The target is the acetolactate synthase isozyme 2 small subunit.

Target sequence: MMQHQVNVSARFNPETLERVLRVVRHRGFHVCSMNMAAASDAQNINIELTVASPRSVDLLFSQLNKLVDVAHVAICQSTTTSQQIRA

Starting minibinder sequence: SLSEREIEIVKSKIRALIRYVAEEAEEAGEEEEESGAEMEVSPNEIIVHAPKALIERILEKLLDPYEELLKRSRETTLRLEVDERDGTLTITFQ

Predicted structure:
């Protein structure tokens, strides 16, 4: 099981968060935590998600980028740190 | 930063949201588990105890009450933590 930090910059629409979270759920990820803050652009919101799944994050990243209200998606490299460093 | 009055307004909206989501799940035929949610409310924190599926639906709709916070203060952040094992959602206002 791996955790990923997924940062989404999106337009501030009422349904934006719903669409983001539905993609996360449909790809088999669950949300461990979320932080929402206004972006410096008044029309955008920053959504920082920590999600967990045994699946690769690649499809999640691709599908989040296809959402019309999403301007940017960044995946911070997740850590199963000891395995990643000492393999 | 938010005043006590502004925080209470948002807490009321979040309580209403939670009830709405629970009723929506029952109408959609997705009410197999307990549809109710229990809340513990403090000055800067709301703790919600509810089934995992209900918590996920609550998360999906939190932008509405967060938008109300931003109308009052653009510096406000909303942090959420989910413990799916015991069905706990913690909402923190900053």
């Amino acid at each position: 099981m791996m955790q990923h930090q997924v940062n989404v910059s999106a337009r501030f629409n009422p349904e934006t968060l719903e669409r983001v979270l539905r993609v996360v759920r449909h790809r088999g990820f669950h949300v461990c935590s979320m932080n929402m803050a206004a972006a410096s652009d008044a029309q955008n919101i920053n959504i920082e998600l920590t999600v967990a799944s045994p699946r690769s994050v690649d499809l999640l990243f691709s599908q989040l980028n296809k959402l019309v209200d999403v301007a940017h998606v960044a995946i911070c490299q997740s850590t199963t740190t000891s395995q990643q460093i000492r393999a | 930063s938010l005043s006590e009055r502004e925080i209470e307004i948002v807490k009321s909206k979040i309580r209403a949201l939670i009830r709405y989501v629970a009723e929506e799940a029952e109408e959609a035929g997705e009410e197999e588990e307990e549809s109710g949610a229990e809340m513990e409310v403090s000055p800067n924190e709301i703790i919600v105890h509810a089934p995992k599926a209900l918590i996920e639906r609550i998360l999906e709709k939190l932008l509405d009450p967060y938008e109300e916070l931003l109308k009052r203060s653009r510096e406000t952040t909303l942090r959420l933590e989910v413990d799916e094992r015991d069905g706990t959602l913690t909402i923190t206002f900053q």

Nothing here is measured in an assay: all structures and effects on binding are a model's predictions.

## Design 1: L59M

The replacement L59M is predicted to strengthen binding greatly, and this design becomes the baseline. In helix 2 of the binder, L59 packs against target V31, whereas M59 only grazes target L17, L21 and V31. A longer, unbranched side chain may fit this hydrophobic patch more easily, but such light contacts do not explain the size of the gain.

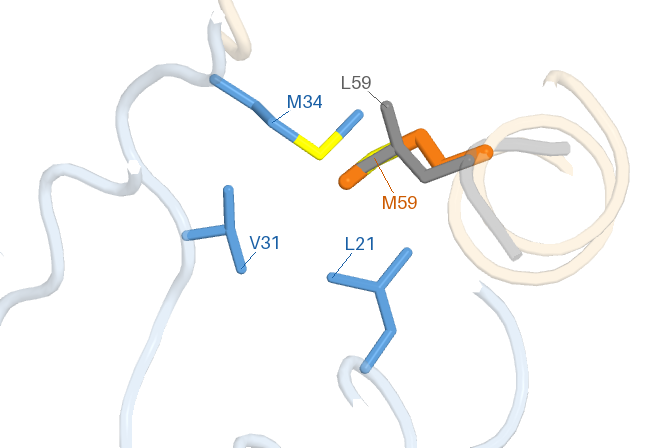
L59M beside target L21, V31 and M34, with the old side chain in gray, the new one in orange and target residues in blue. Dashes in these pictures mark polar contacts in a single prediction; a bond that most other predictions lack is treated as absent in the text.

## Design 2: L54Q + L80F

With L54Q + L80F, the design ranks higher, and both replacements join the baseline. Binder position 54, in helix 2, has no steady target contact before or after. Position 80, in strand 2, keeps its backbone hydrogen bond and packing with target M34, and the new ring also reaches V31 and S33. Elsewhere, binder L63 gains packing on target M36, while binder Y66 loses hydrogen bonds to the backbone of M36 and A37. The ring's wider coverage is a plausible source of the gain, though neither replacement is tested alone.

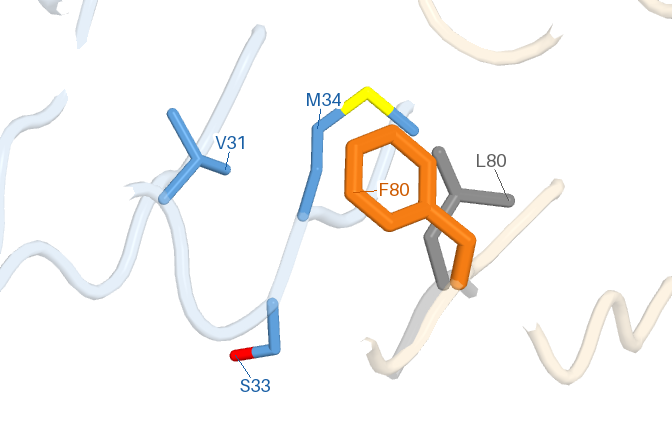
L80F with target V31, S33 and M34.

## Design 3: L62S + R79N

L62S + R79N gives a poorer predicted binder, so the baseline stands. In helix 2, binder L62 brushes target L17 and M36, and S62 brushes these and M34. In strand 2, binder R79 packs against target N35, while the shorter N79 only skims M34 and N35. Binder Y66 also loses its packing on target A37. Both replacements remove bulk, but this pair cannot show which is responsible.

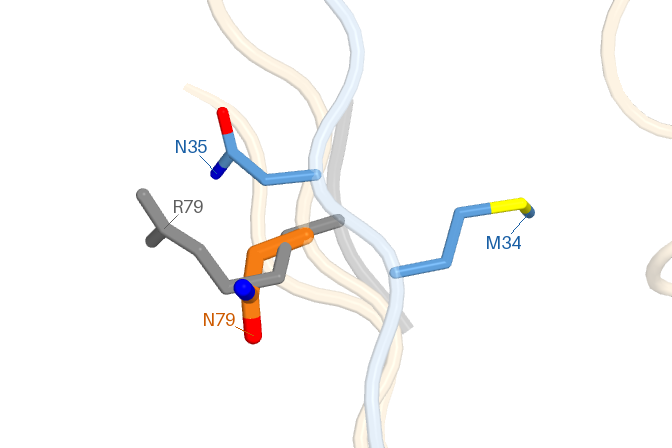
R79N with target M34 and N35.

## Design 4: L63A

L63A leaves the ranking about the same and is not adopted here. Binder L63, in helix 2, rests on target F12, P14 and M36. Alanine keeps F12 and P14 and trades M36 for L17, which suggests that a small nonpolar side chain is enough for this surface.

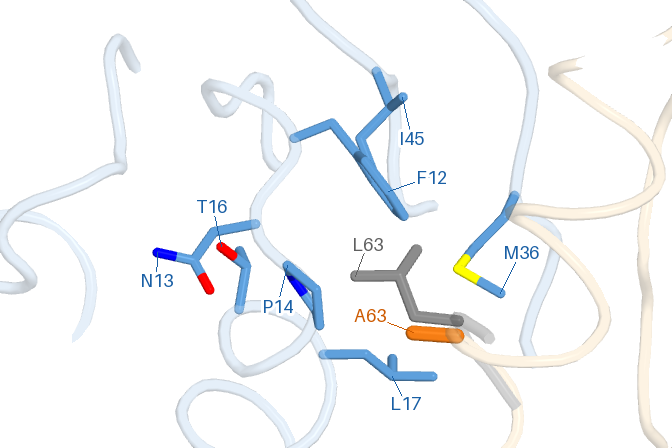
L63A among target residues including F12, P14, L17 and M36.

## Design 5: L62R + E67Y + R74Y + F80W

The design carrying L62R + E67Y + R74Y + F80W is far less likely to bind, by the model, and is dropped. It cannot be placed reliably on the target, so only the old contacts can guide us. In the baseline, binder L62 lightly touches target L17 and M36, E67 lies against target F12, and F80 covers target V31, S33 and M34. The binder's loop residue R74 packs against target A38 and A42 and hydrogen bonds to the backbone of A39 and A42. A charge near hydrophobic residues, lost arginine hydrogen bonds or an oversized ring could each contribute.

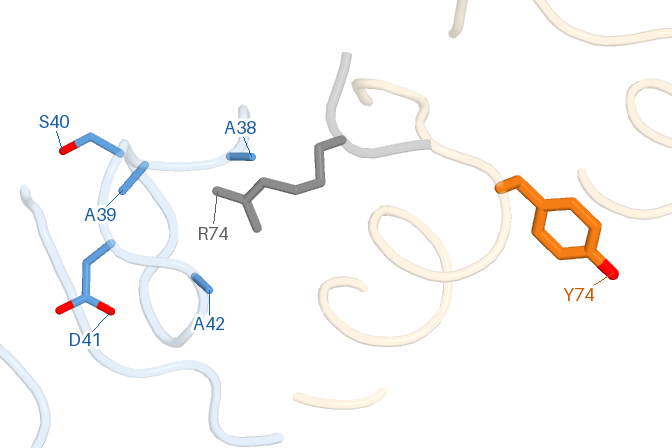
R74Y, laid onto the baseline's pose, with target A38 through A42.

## Design 6: R79N

On its own, R79N makes little difference to predicted binding, and the baseline is unchanged. Arginine's packing against target N35 gives way to a hydrogen bond from asparagine to the backbone of target M34, and binder T77 gains contact with target A37. The exchange appears roughly even. The loss in design 3 therefore seems to come from L62S, or from the pairing, on this baseline.

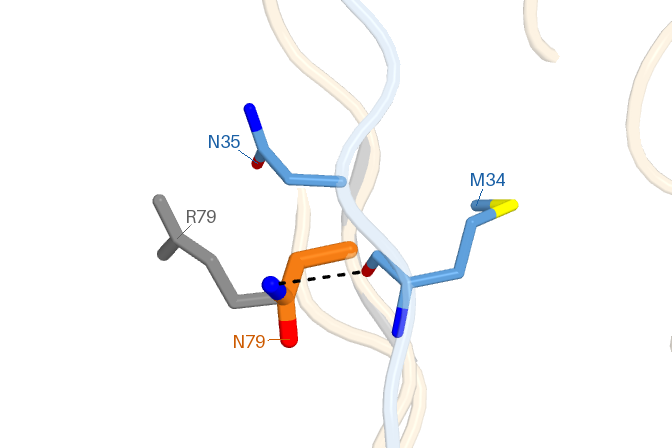
R79N next to target M34 and N35.

## Design 7: M59F + L63I + R74M + V82T

M59F + L63I + R74M + V82T is predicted to bind much more weakly, and none of these replacements is kept. In helix 2, F59 packs against target L21, V31 and M34, while I63 contacts target L17 and M36 but leaves F12 and P14. In strand 2, T82 keeps the backbone pairing with target C32 and adds hydrogen bonds to H30 and the backbone of V31.

Against these additions, binder M74 retains only packing on target A42, without arginine's hydrogen bonds, and binder Y66 loses its packing on target A37 and its hydrogen bond to A38. These losses may outweigh the gains, although no single replacement can be blamed. New contacts alone do not make a better design.

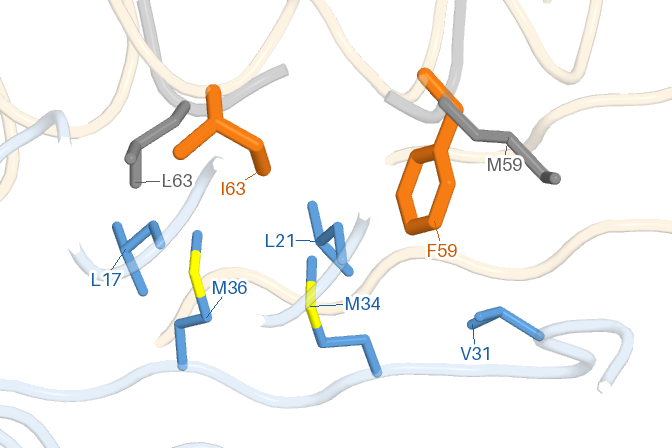
L63I and M59F with target L17, L21, V31, M34 and M36, the old binder laid onto the new pose.

## Design 8: L62S + L63A + T76A + R79N

Together, L62S + L63A + T76A + R79N make a better predicted binder, which becomes the baseline. Binder S62 lightly touches target L17, M34 and M36, and A63 keeps target F12 and P14 while giving up M36. In the loop, A76 grazes target M36 through A38, just as threonine does. N79 packs against target N35 and adds a hydrogen bond to it. Elsewhere, binder M59 settles onto target V31 and M34 and binder V82 onto C32, while binder E56 loses its salt bridge to target R25.

On the same baseline, L62S + R79N ranks lower, and L63A and R79N are each neutral. The smaller side chains may together let the binder seat differently, but T76A is never tested alone, so its share is unknown. The value of a replacement can depend on those that accompany it.

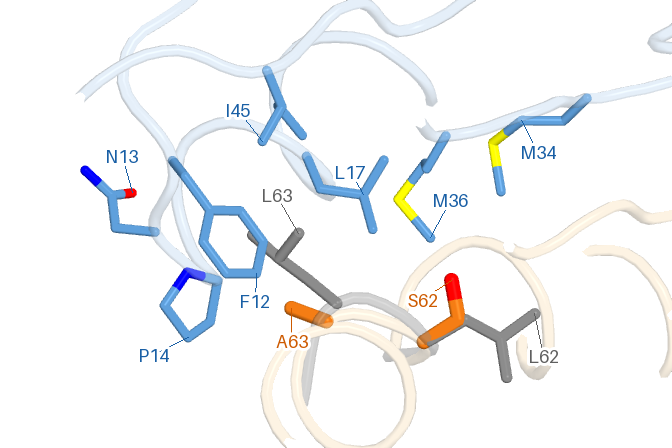
L63A and L62S with target residues including F12, P14, L17, M34 and M36.

## Design 9: S42L + L70I

S42L + L70I ranks about level with the new baseline and is not carried forward. Binder loop position 42 makes no lasting target contact with either side chain. In helix 2, L70 lies against target F12, whereas I70 lies against A38, and binder F80 picks up target M36. One nonpolar contact seems able to stand in for another here.

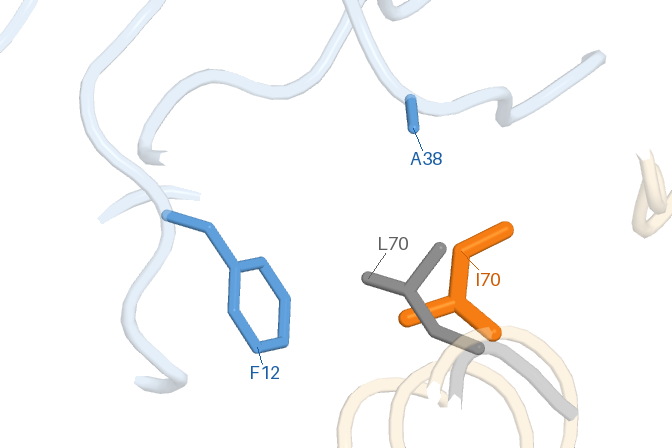
L70I with target F12 and A38.

## Design 10: R74K

R74K is predicted to weaken binding sharply, so arginine stays. In the baseline, binder R74 only grazes target A38, and K74 packs against A42, a local change that hardly explains the loss. The wider changes are in helix 2: binder A63 moves from target F12 and P14 to L17 and E18, and binder K61 loses its salt bridge to E18. Since lysine keeps the positive charge, arginine's shape or hydrogen bonding capacity may help set the binder's position.

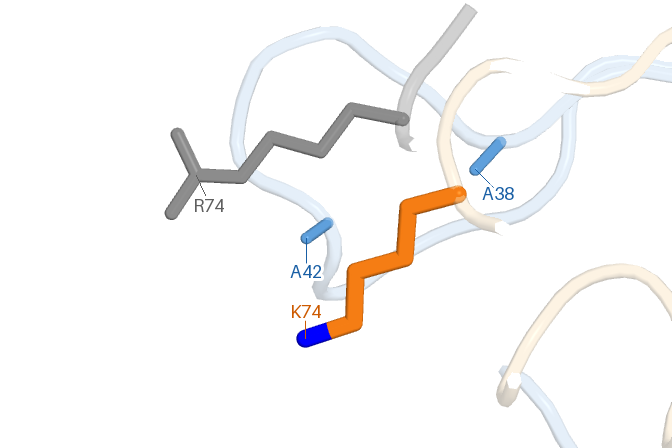
R74K with target A38 and A42.

## Design 11: Y66K + E81R

Y66K + E81R ranks far lower and is discarded. The model finds no dependable bound arrangement for it. In the baseline, Y66 in binder helix 2 packs among target F12, M36, A37 and I45 and hydrogen bonds to the backbone of A38, while E81 in strand 2 only skims target C32 and S33. Exchanging an aromatic ring for a charge in a hydrophobic site is the likelier cause, though the charge reversal at position 81 may contribute.

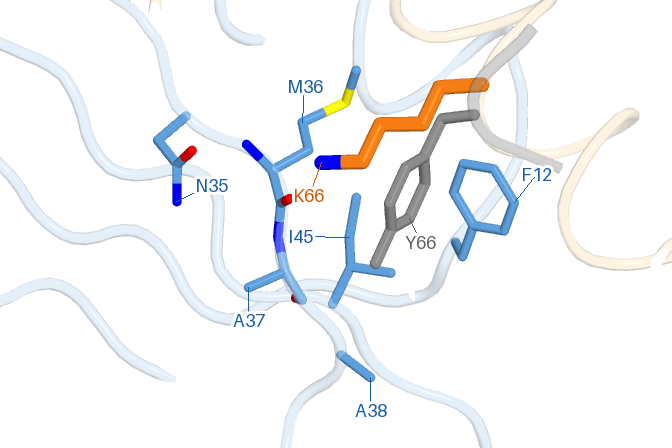
Y66K, laid onto the baseline's pose, with target F12, N35 through A38, and I45.

## Design 12: A63D + Y66K + A76Q + V82E

With A63D + Y66K + A76Q + V82E, binding is much less likely, by the model, and the baseline holds. The predicted complex is again too uncertain to read new contacts from. Charges replace binder A63, which rests on target F12 and P14, Y66 in its hydrophobic site, and V82, which packs against target C32. Binder A76 has only light contacts to lose. Nonpolar surfaces probably repay little of the cost of stripping water from charged groups. Y66K is shared with design 11, but neither design isolates it.

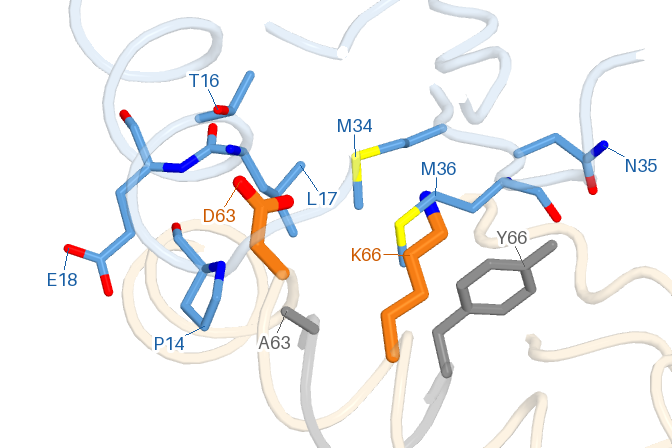
Y66K and A63D, laid onto the baseline's pose, with target residues including P14, L17, E18 and M36.

## Design 13: Q94N

Predicted binding is essentially unchanged by Q94N, which is not kept. This residue ends the binder's strand 3, and neither amide makes steady contact with the target, so shortening it probably leaves the interface alone.

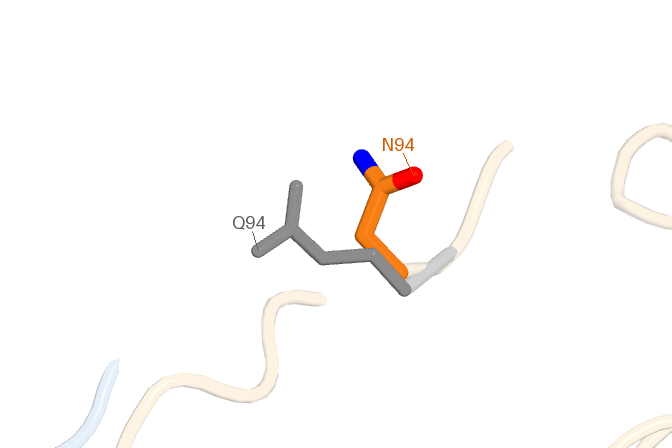
Q94N, with no target residue close enough to draw.

## Design 14: M39Y

M39Y yields neither a better nor a poorer predicted binder, and methionine remains. Both side chains at this binder loop position lack a lasting target contact, so the added ring apparently has nothing on the target to pack against.

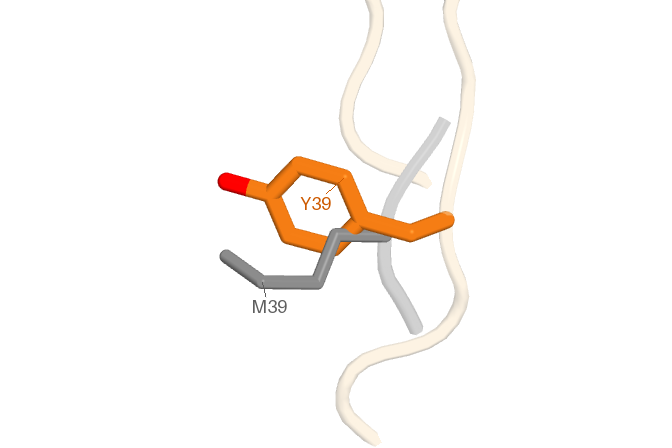
M39Y, with no target residue near enough to show.

## Design 15: E6D

E6D ranks about the same as the baseline and is left out. The replacement shortens a side chain in binder helix 1 while keeping its negative charge, and neither version steadily engages the target.

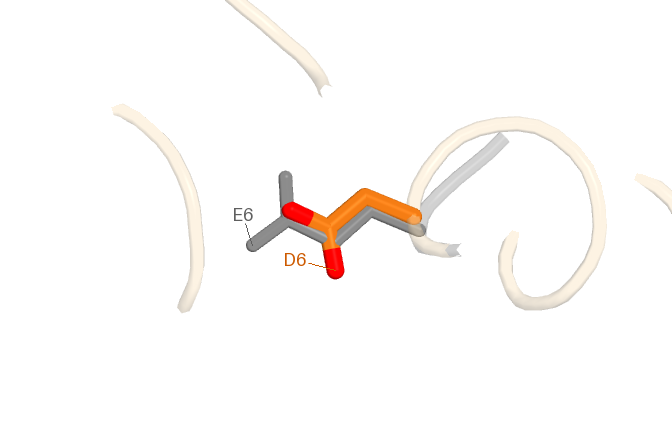
E6D, with no target residue within drawing range.

## Design 16: F80I + V82I

F80I + V82I is predicted to bind far more weakly, so the baseline is retained. Both strand 2 positions keep their backbone hydrogen bonds, to target M34 and C32 respectively. I80 packs against target M36 as well as M34, and I82 shifts its packing from target C32 to V31. In helix 2, however, binder E60 loses contact with target L21, K61 its salt bridge to E18, and A63 its packing on F12. The altered shapes on the strand may displace the helix, although the two replacements cannot be separated.

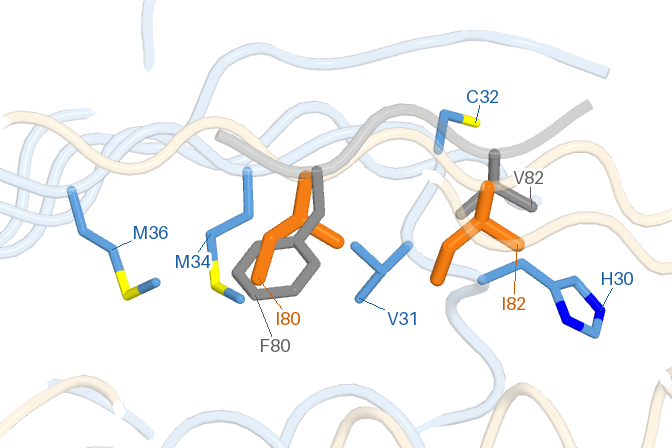
F80I and V82I with target H30, V31, C32, M34 and M36.

## What the predictions favor

The best design overall is design 8, which carries L54Q + L59M + L62S + L63A + T76A + R79N + L80F. It ranks far higher than the start, and its interface is predicted with confidence.

Its sequence: SLSEREIEIVKSKIRALIRYVAEEAEEAGEEEEESGAEMEVSPNEIIVHAPKAQIERIMEKSADPYEELLKRSREATLNFEVDERDGTLTITFQ

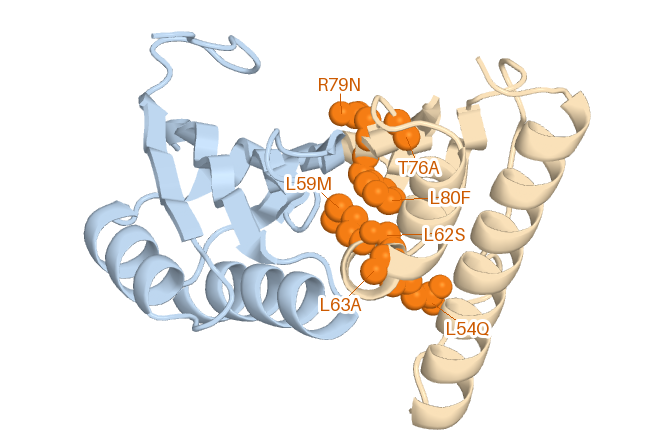
The whole final complex, with the target in pale blue, the binder in pale orange and side chains that differ from the start as orange spheres.

The predictions favor a binder that pairs a strand with the target's strand and lays a helix over the adjoining hydrophobic surface. On the strand, binder L78, F80 and V82 form backbone hydrogen bonds with target M36, M34 and C32 and add nonpolar packing, while the amide of N79 bonds to target N35.

On the helix, the clearest single gain is a flexible, nonpolar methionine at position 59, against target V31 and M34. Alanine suffices at 63, facing target F12 and P14. Aromatic Y66 sits among target F12, M36, A37 and I45, with binder E67 and L70 also covering F12. Charged residues meet complementary partners, binder E60 with target R22 and R25, and binder K61 with target E18. At loop position 74, arginine is strongly favored over lysine.

The predictions argue against replacing R74, against combinations that put charges on the hydrophobic surface or remove the ring of Y66, and against isoleucines at 80 and 82 together. Replacements away from the interface, at binder positions 6, 39 and 94, change little, while smaller side chains at 62, 63, 76 and 79 are favored as a set.